# Side-chain swaps in a minibinder against an actinomycete nitroreductase

The starting design was a 67-residue minibinder, modelled with two helices lying against the N-terminal helix of its target, a nitroreductase from Actinomycetes. Every structure and every effect on binding described here was computed, not measured.

Target sequence: MDAIQFAGAMAREVVAQAVVSRGPGGDPAPSGTGARAARTAPPTRRQPRRRGIDSMEVGSMPLTGEYEPSTEKVVRDQVELYESSGGTEGTTLGSLIGPDDPERAGLPVVILTTIGAKSGRIRKTPLMRVEHDGSYAVVASKGGAPQHPVWYHNVVADPRVELQDGPVRQDMLAREVTGEEKTRWWARAVEAYPDYAEYQKNTDREIPVFVLEPAPQEH

Starting binder: SKLEEGKRLFNLFRLEFLKAANEEPGMPSTSEDYKKARKLFLKKFLEYVKENGLEFDEKDYDYAFSQ

Computed backbone of the complex, before any changes:
């Protein structure tokens, strides 16, 4: 039995066992699935990182401070490979999940760079690639967990980000989308990575979506 | 390495787990059934890791579910 078949069988067994071995808990979680108040306002001190030196930094970037690598080796290694190869290696989900699911393993990944809301250090996160007409979406799914991912809080504190899509790096501004615009971007996200629809079903928080647009040019 | 392979497989198994949980009615991430299922998932995955001569760092459990 290959790893994918075993993983699927184990997943179904585990879910079934949890239902049988505990009283159902029942429903509901409060049923306001789209309206559940996640704590979306982080208590951060957002200390936006800027170069203070005056003014003008040659080659100015929205990101300053030292790079803080992920504590997870697989993520650190993917980021290092992605960046050091100039966006020609480490660019798919397979770098995180391995080759055993070729359909998922081949899906493209981008590197989002944010400024840590508390530390001020640069943080880098591989995310699924969702692109349309030069704009991107990054989805704060955290795999359907009840809390937002850390990079969500970073982006709320300072919407200036860098995005690397393959060999192309861009300074971008993040903007959380809602309403009809979110509906369109969510559909694009699910088309790019169908698991997002499953993640949304596994949490009461409405999963935030940010659209990244090119930042105004500055020197 | 055995640790890198264990982590890679964990991410694959996690995605299958989330899919199965999503198919089960009444198992939102806030439910006791979901929390029990996650706990049981980790236990079964650690058994799989041991049976296959792999390694897995449980710190990566929280990170992987934070993606």
């Amino acid at each position: 039995m290959d790893a994918i078949q075993f993983a699927g069988a184990m997943a179904r067994e585990v879910v079934a066992q949890a239902v049988v071995s505990r009283g159902p808990g029942g429903d509901p979680a409060p049923s306001g699935t789209g309206a559940r108040a996640a704590r979306t306002a982080p208590p951060t001190r957002r200390q936006p990182r800027r170069r203070g030196i005056d003014s003008m930094e040659v080659g100015s970037m929205p990101l300053t401070g030292e790079y803080e690598p992920s504590t997870e080796k697989v993520v650190r290694d993917q980021v290092e490979l992605y960046e050091s190869s100039g966006g020609t290696e480490g660019t798919t989900l397979g770098s995180l999940i391995g080759p055993d699911d070729p359909e998922r393993a081949g899906l493209p990944v981008v590197i989002l760079t944010t400024i840590g809301a508390k530390s001020g250090r640069i943080r880098k996160t591989p995310l699924m690639r969702v692109e349309h007409d030069g704009s991107y979406a990054v989805v704060a799914s955290k795999g359907g967990a009840p809390q937002h991912p850390v990079w969500y809080h970073n982006v709320v504190a300072d919407p200036r980000v860098e995005l690397q899509d393959g060999p192309v790096r861009q300074d971008m501004l993040a903007r959380e989308v809602t309403g009809e615009e979110k509906t369109r971007w969510w559909a694009r996200a699910v088309e790019a990575y169908p698991d997002y629809a499953e993640y949304q079903k596994n949490t009461d928080r409405e999963i935030p979506v940010f659209v990244l647009e090119p930042a105004p040019q500055e020197h | 390495s055995k640790l890198e392979e264990g982590k890679r497989l964990f991410n694959l198994f996690r995605l299958e787990f989330l899919k199965a949980a999503n198919e089960e009615p009444g198992m939102p991430s806030t439910s006791e059934d979901y929390k029990k299922a996650r706990k049981l998932f980790l236990k079964k995955f650690l058994e799989y890791v041991k049976e296959n001569g792999l390694e897995f760092d449980e710190k990566d459990y929280d990170y992987a579910f934070s993606q």

The interface was mostly nonpolar. From the binder's first helix, L12, F13, E16, F17 and A20 covered a strip of the target running from A3 to V15. Loop residues E24 and M27 gathered around target V15, while L40, F41, K44 and Y48 of the second helix lay along target F6, M10, V14 and Q17. Each trial made one swap in the template, meaning the best binder up to that point.

## Trial 1: L40->Q

The L40->Q swap left predicted affinity about the same. In the second helix, leucine had touched target V14 and Q17; glutamine kept only the V14 contact, and the binder shifted. The position appeared to tolerate a polar side chain without benefiting from it, so leucine stayed.

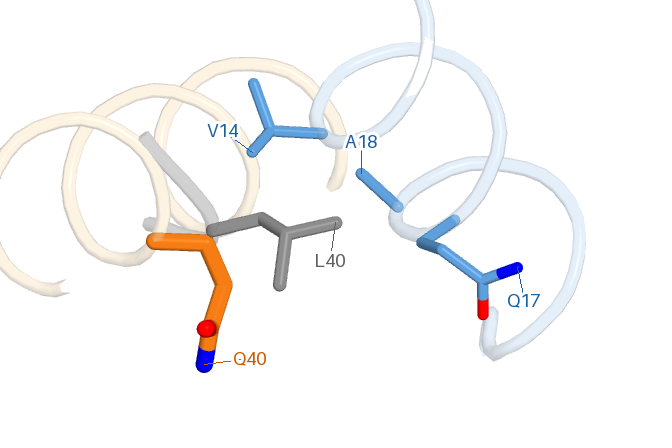
L40->Q beside target V14, Q17 and A18, with the old side chain in gray, the new one in orange and target residues in blue. Only one of the repeated predictions is pictured each time, with dashes for its possible hydrogen bonds; the text counts only contacts that most of the models share.

## Trial 2: S29->Q

With S29->Q, in the loop between the helices, the modelled interaction was essentially unchanged. Serine had no consistent partner, whereas the longer glutamine formed a hydrogen bond to target K142. An exposed bond competes with water, which may be why it added so little. The swap was not kept.

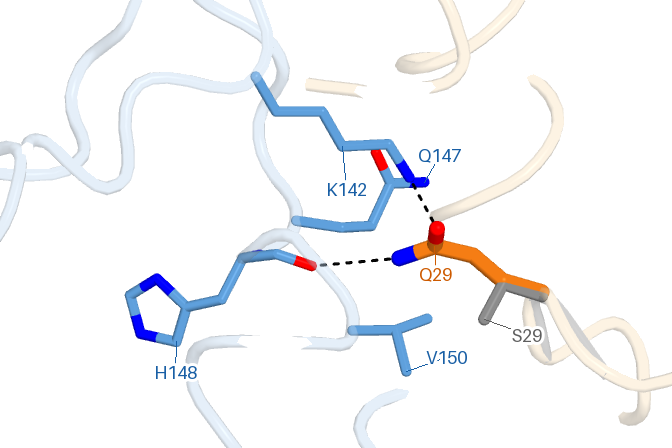
S29->Q near target K142, Q147, H148 and V150, with the old binder superimposed on the new pose.

## Trial 3: F17->D

F17->D was predicted to weaken binding. The phenylalanine, on the first helix, had rested against target V14 and V15, and the aspartate variant could not be placed reliably. Valines offer a carboxylate nothing in exchange for its lost water, so the swap probably both removed hydrophobic packing and introduced an ill-suited charge.

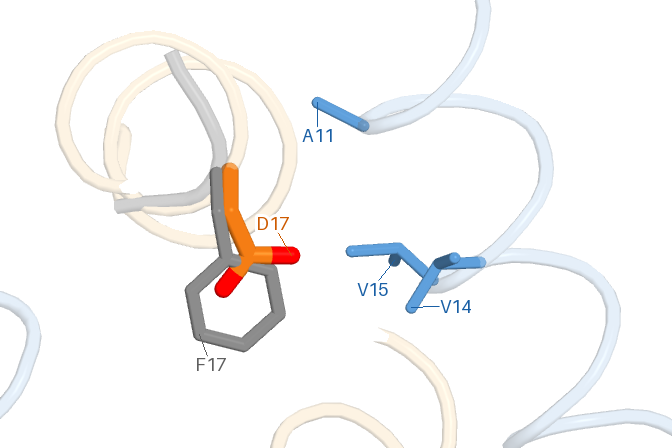
F17->D overlaid on the earlier pose, beside target A11, V14 and V15.

## Trial 4: F13->Y

Predicted affinity fell with F13->Y. One helical turn from binder F17, this ring had nestled among target F6, A7 and M10; with tyrosine, the binder's position became uncertain. The only addition was a hydroxyl, suggesting that this nonpolar site lacked either the room or a hydrogen-bond partner for it. The starting design remained the template.

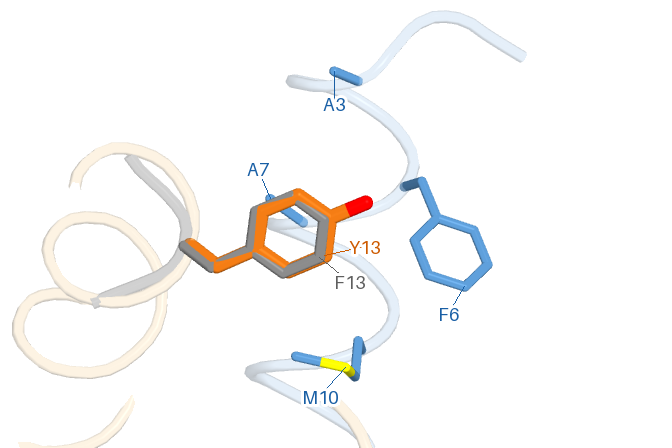
F13->Y overlaid on the earlier pose, among target A3, F6, A7 and M10.

## Trial 5: D60->E

D60->E was predicted to strengthen binding. Aspartate, in a loop near the binder's C-terminus, had made no lasting contact. Glutamate leaned on target I97 and formed a salt bridge with target R104, plausibly because its extra methylene carried the charge farther.

The binder also moved. Its K7 paired with target D101, though close to the similarly charged target R104, and its R14 hydrogen-bonded to the backbone of target K142. This variant became the template.

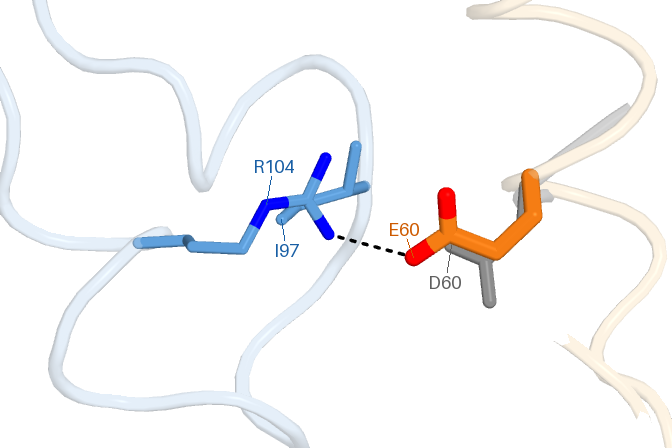
D60->E with target I97 and R104, the old binder superimposed on the new pose.

## Trial 6: Y61->F

The modelled interaction got weaker with Y61->F. Neither ring engaged the target consistently from this loop position, yet the pose changed. Binder K7 left target D101 and R104, binder R14 lost its bond to target K142, and binder L18 met target G143. The contacts did not reveal why the hydroxyl mattered. Tyrosine was retained.

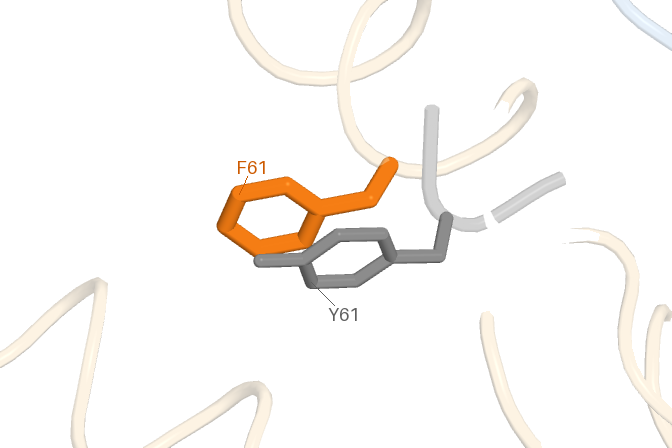
Y61->F on the binder, with no target residue near enough to draw.

## Trial 7: K36->M

K36->M was predicted to destabilize the complex severely. From the second helix, lysine had only grazed target A18, S21 and R22, but the methionine variant had no well-defined placement. Such light contacts do not explain so large an effect. The charge may have mattered within the binder itself, though that is conjecture.

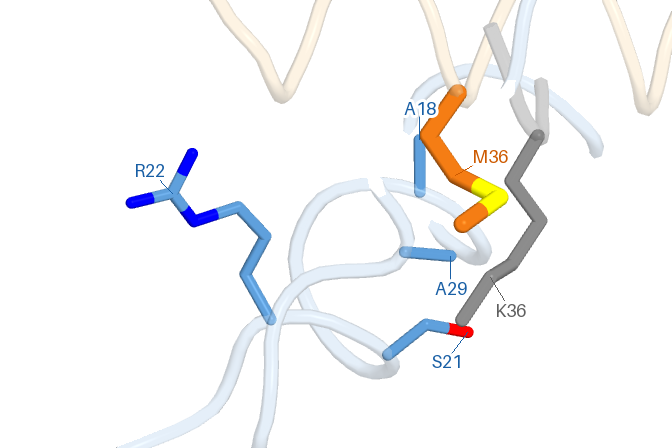
K36->M alongside target A18, S21, R22 and A29.

## Trial 8: F41->I

Predicted affinity fell steeply with F41->I. The phenylalanine had lain against target M10, and no dependable binding mode emerged without it. Isoleucine is also hydrophobic, so shape was the likelier issue: a shorter, beta-branched side chain cannot present the same broad face to methionine. The template still carried D60->E alone.

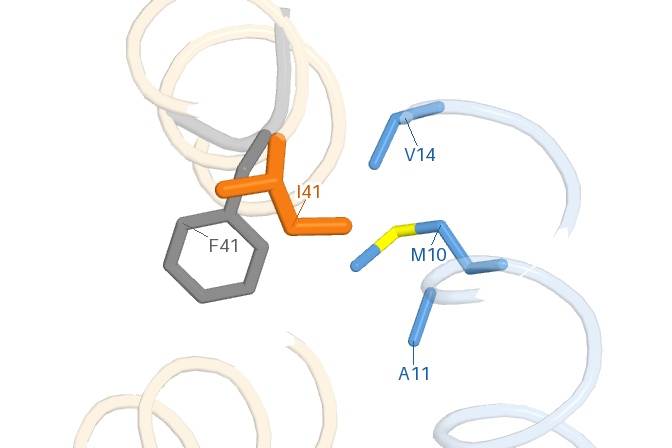
F41->I overlaid on the earlier pose, next to target M10, A11 and V14.

## Trial 9: K7->S

The K7->S swap was predicted to boost binding. Near the start of the first helix, lysine had been attracted to target D101 but also sat near the positive target R104. Serine gave up both interactions and touched target V74 as the binder resettled.

Binder E4 gained packing and a salt bridge with target K73, while approaching the negative target D77. Binder L12 left target A3, and binder R14 lost its bonds to the target backbone at K142 and G143. Relief of repulsion, the new pose or both could account for the gain. The swap joined D60->E in the template.

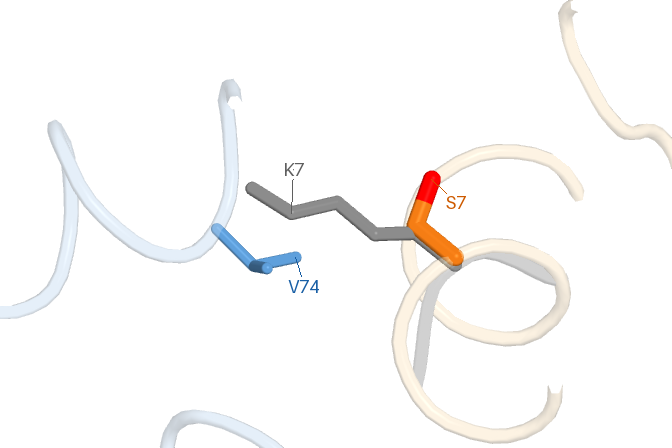
K7->S beside target V74, with the old binder superimposed on the new pose.

## Trial 10: E16->G

E16->G was predicted to diminish binding greatly. In the template, this glutamate lay across target I4, A7 and G8 and formed a salt bridge with target R104, despite the nearby negative charge of target D101. The glycine variant could not be positioned with confidence. Glycine supplies neither side-chain packing nor charge, and it may also have loosened the first helix.

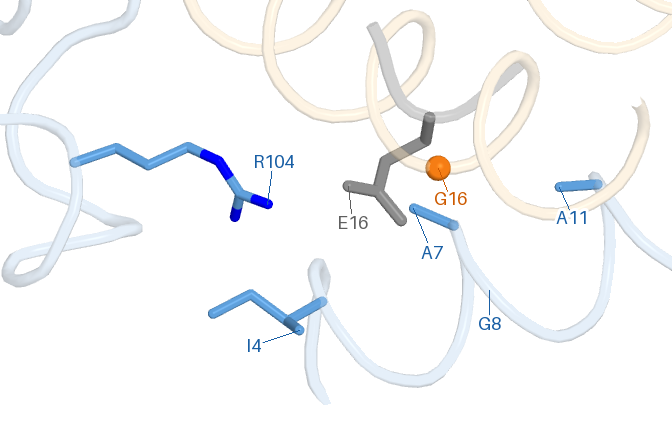
E16->G with target I4, A7, G8, A11 and R104.

## Trial 11: E16->H

With E16->H, the modelled interaction was weaker than the template's. Histidine preserved the packing against target I4, A7 and G8, but lost the salt bridge to target R104 along with the repulsion from target D101. Nearby, binder L12 traded target I4 for D101, and binder L15 traded target R104 for I97.

The drop was smaller than with glycine, suggesting that having a side chain and having a negative charge both contributed. Glutamate stayed.

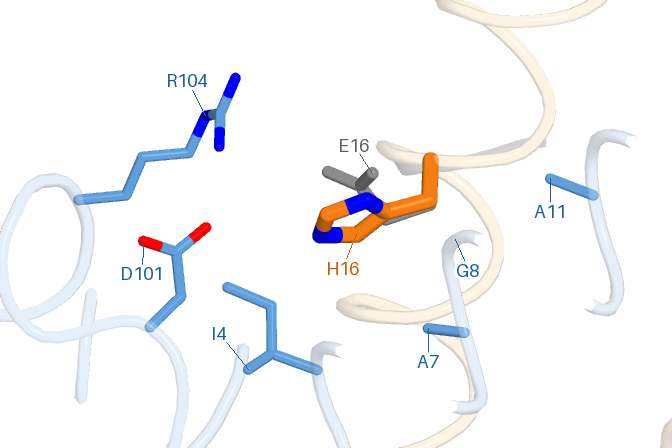
E16->H with target I4, A7, G8, A11, D101 and R104.

## Trial 12: E23->Y

E23->Y made the modelled interaction much weaker. At the end of the first helix, glutamate had sat near another acid, target E198. Tyrosine removed that pairing and touched target K201 and N202, which looked favorable locally. However, the binder shifted, gaining some contacts on the target's N-terminal helix while its R8 lost target V74 and a bond to the target S95 backbone. Accommodating the ring may have cost more elsewhere than it returned.

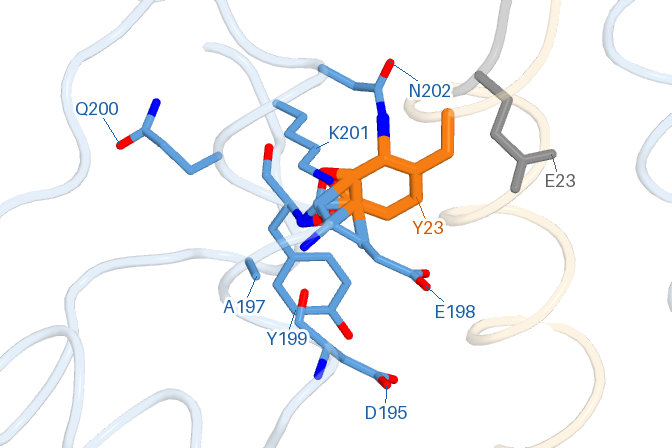
E23->Y against the target segment that includes E198, K201 and N202.

## Trial 13: N22->A

Predicted affinity rose sharply with N22->A. Asparagine, late in the first helix, had touched target E198 and N202 and hydrogen-bonded to the E198 backbone. Alanine fitted against target E198 and K201, and the binder backbone at both A22 and L18 now bonded to target N202.

The smaller side chain probably allowed a closer approach, and alanine also favors a helix. Binder E4 and R8 lost their packing against target K73 and V74, respectively. The swap was carried into the template.

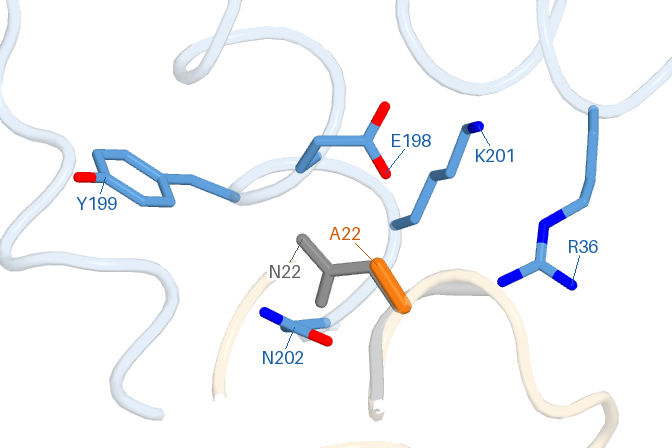
N22->A among target R36, E198, Y199, K201 and N202.

## Trial 14: K44->L

K44->L made no appreciable difference to predicted binding. On the second helix, lysine had lain along target M10 and V14 and formed a salt bridge with target E13. Leucine kept the packing without the bridge, suggesting that the hydrocarbon portion was sufficient here. The template kept lysine.

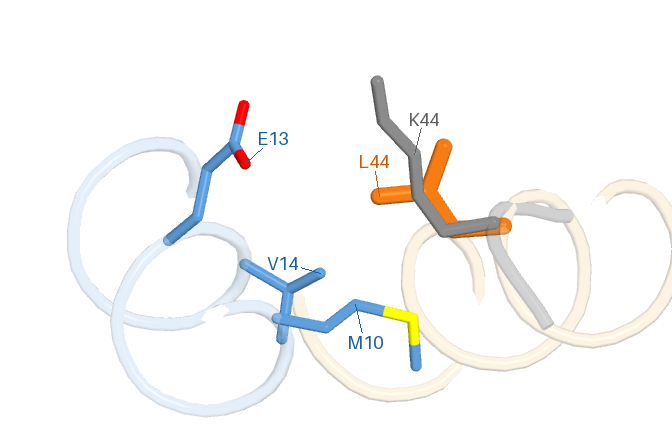
K44->L next to target M10, E13 and V14.

## Trial 15: L15->M

Predicted affinity held roughly steady with L15->M. Leucine, on the first helix, had touched target R104; the more flexible methionine also reached target L93 and I97, and binder K19 met target D195. The cost of ordering that flexible chain may have offset the added contact. The swap was not adopted.

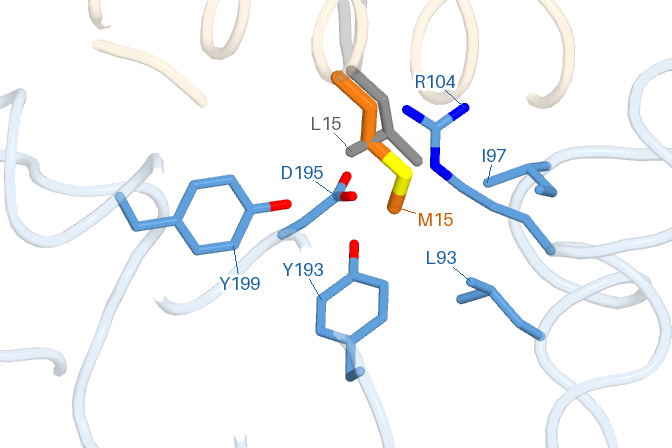
L15->M surrounded by target L93, I97, R104, Y193, D195 and Y199.

## The best design and what the target favors

The best design came from trial 13 and carried K7->S/N22->A/D60->E. Its interface was modelled with confidence, and its predicted binding was far stronger than that of the starting design.

Final binder: SKLEEGSRLFNLFRLEFLKAAAEEPGMPSTSEDYKKARKLFLKKFLEYVKENGLEFDEKEYDYAFSQ

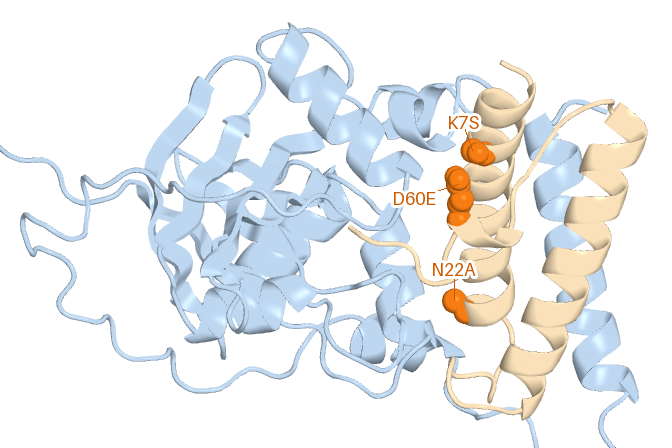
The whole final complex, with the target in pale blue, the binder in pale orange and the K7->S/N22->A/D60->E side chains as orange spheres.

The predictions favor an aromatic core against the nonpolar face of the target's N-terminal helix, with phenylalanine at binder positions 13, 17 and 41 covering target F6, A7, M10, V14 and V15. Beside it, they favor glutamate at binder position 16, which both packs against that helix and pairs with target R104.

Around this core, they favor alanine at binder position 22, where the backbone can bond to target N202, serine over lysine at 7, and glutamate over aspartate at 60. Neither S7 nor E60 was among the binder's steady contacts in the final model, so their benefit may lie in how the binder settles. Binder positions 15, 29, 40 and 44 each tolerated the one alternative tried, and extra contacts alone did not ensure higher predicted affinity.

On the binder, the predictions argue against an acid at 17, a ring hydroxyl at 13, isoleucine at 41, glycine or histidine at 16, and a bulky tyrosine at 23. They also favor keeping its K36 and Y61, even though both had little direct contact with the target.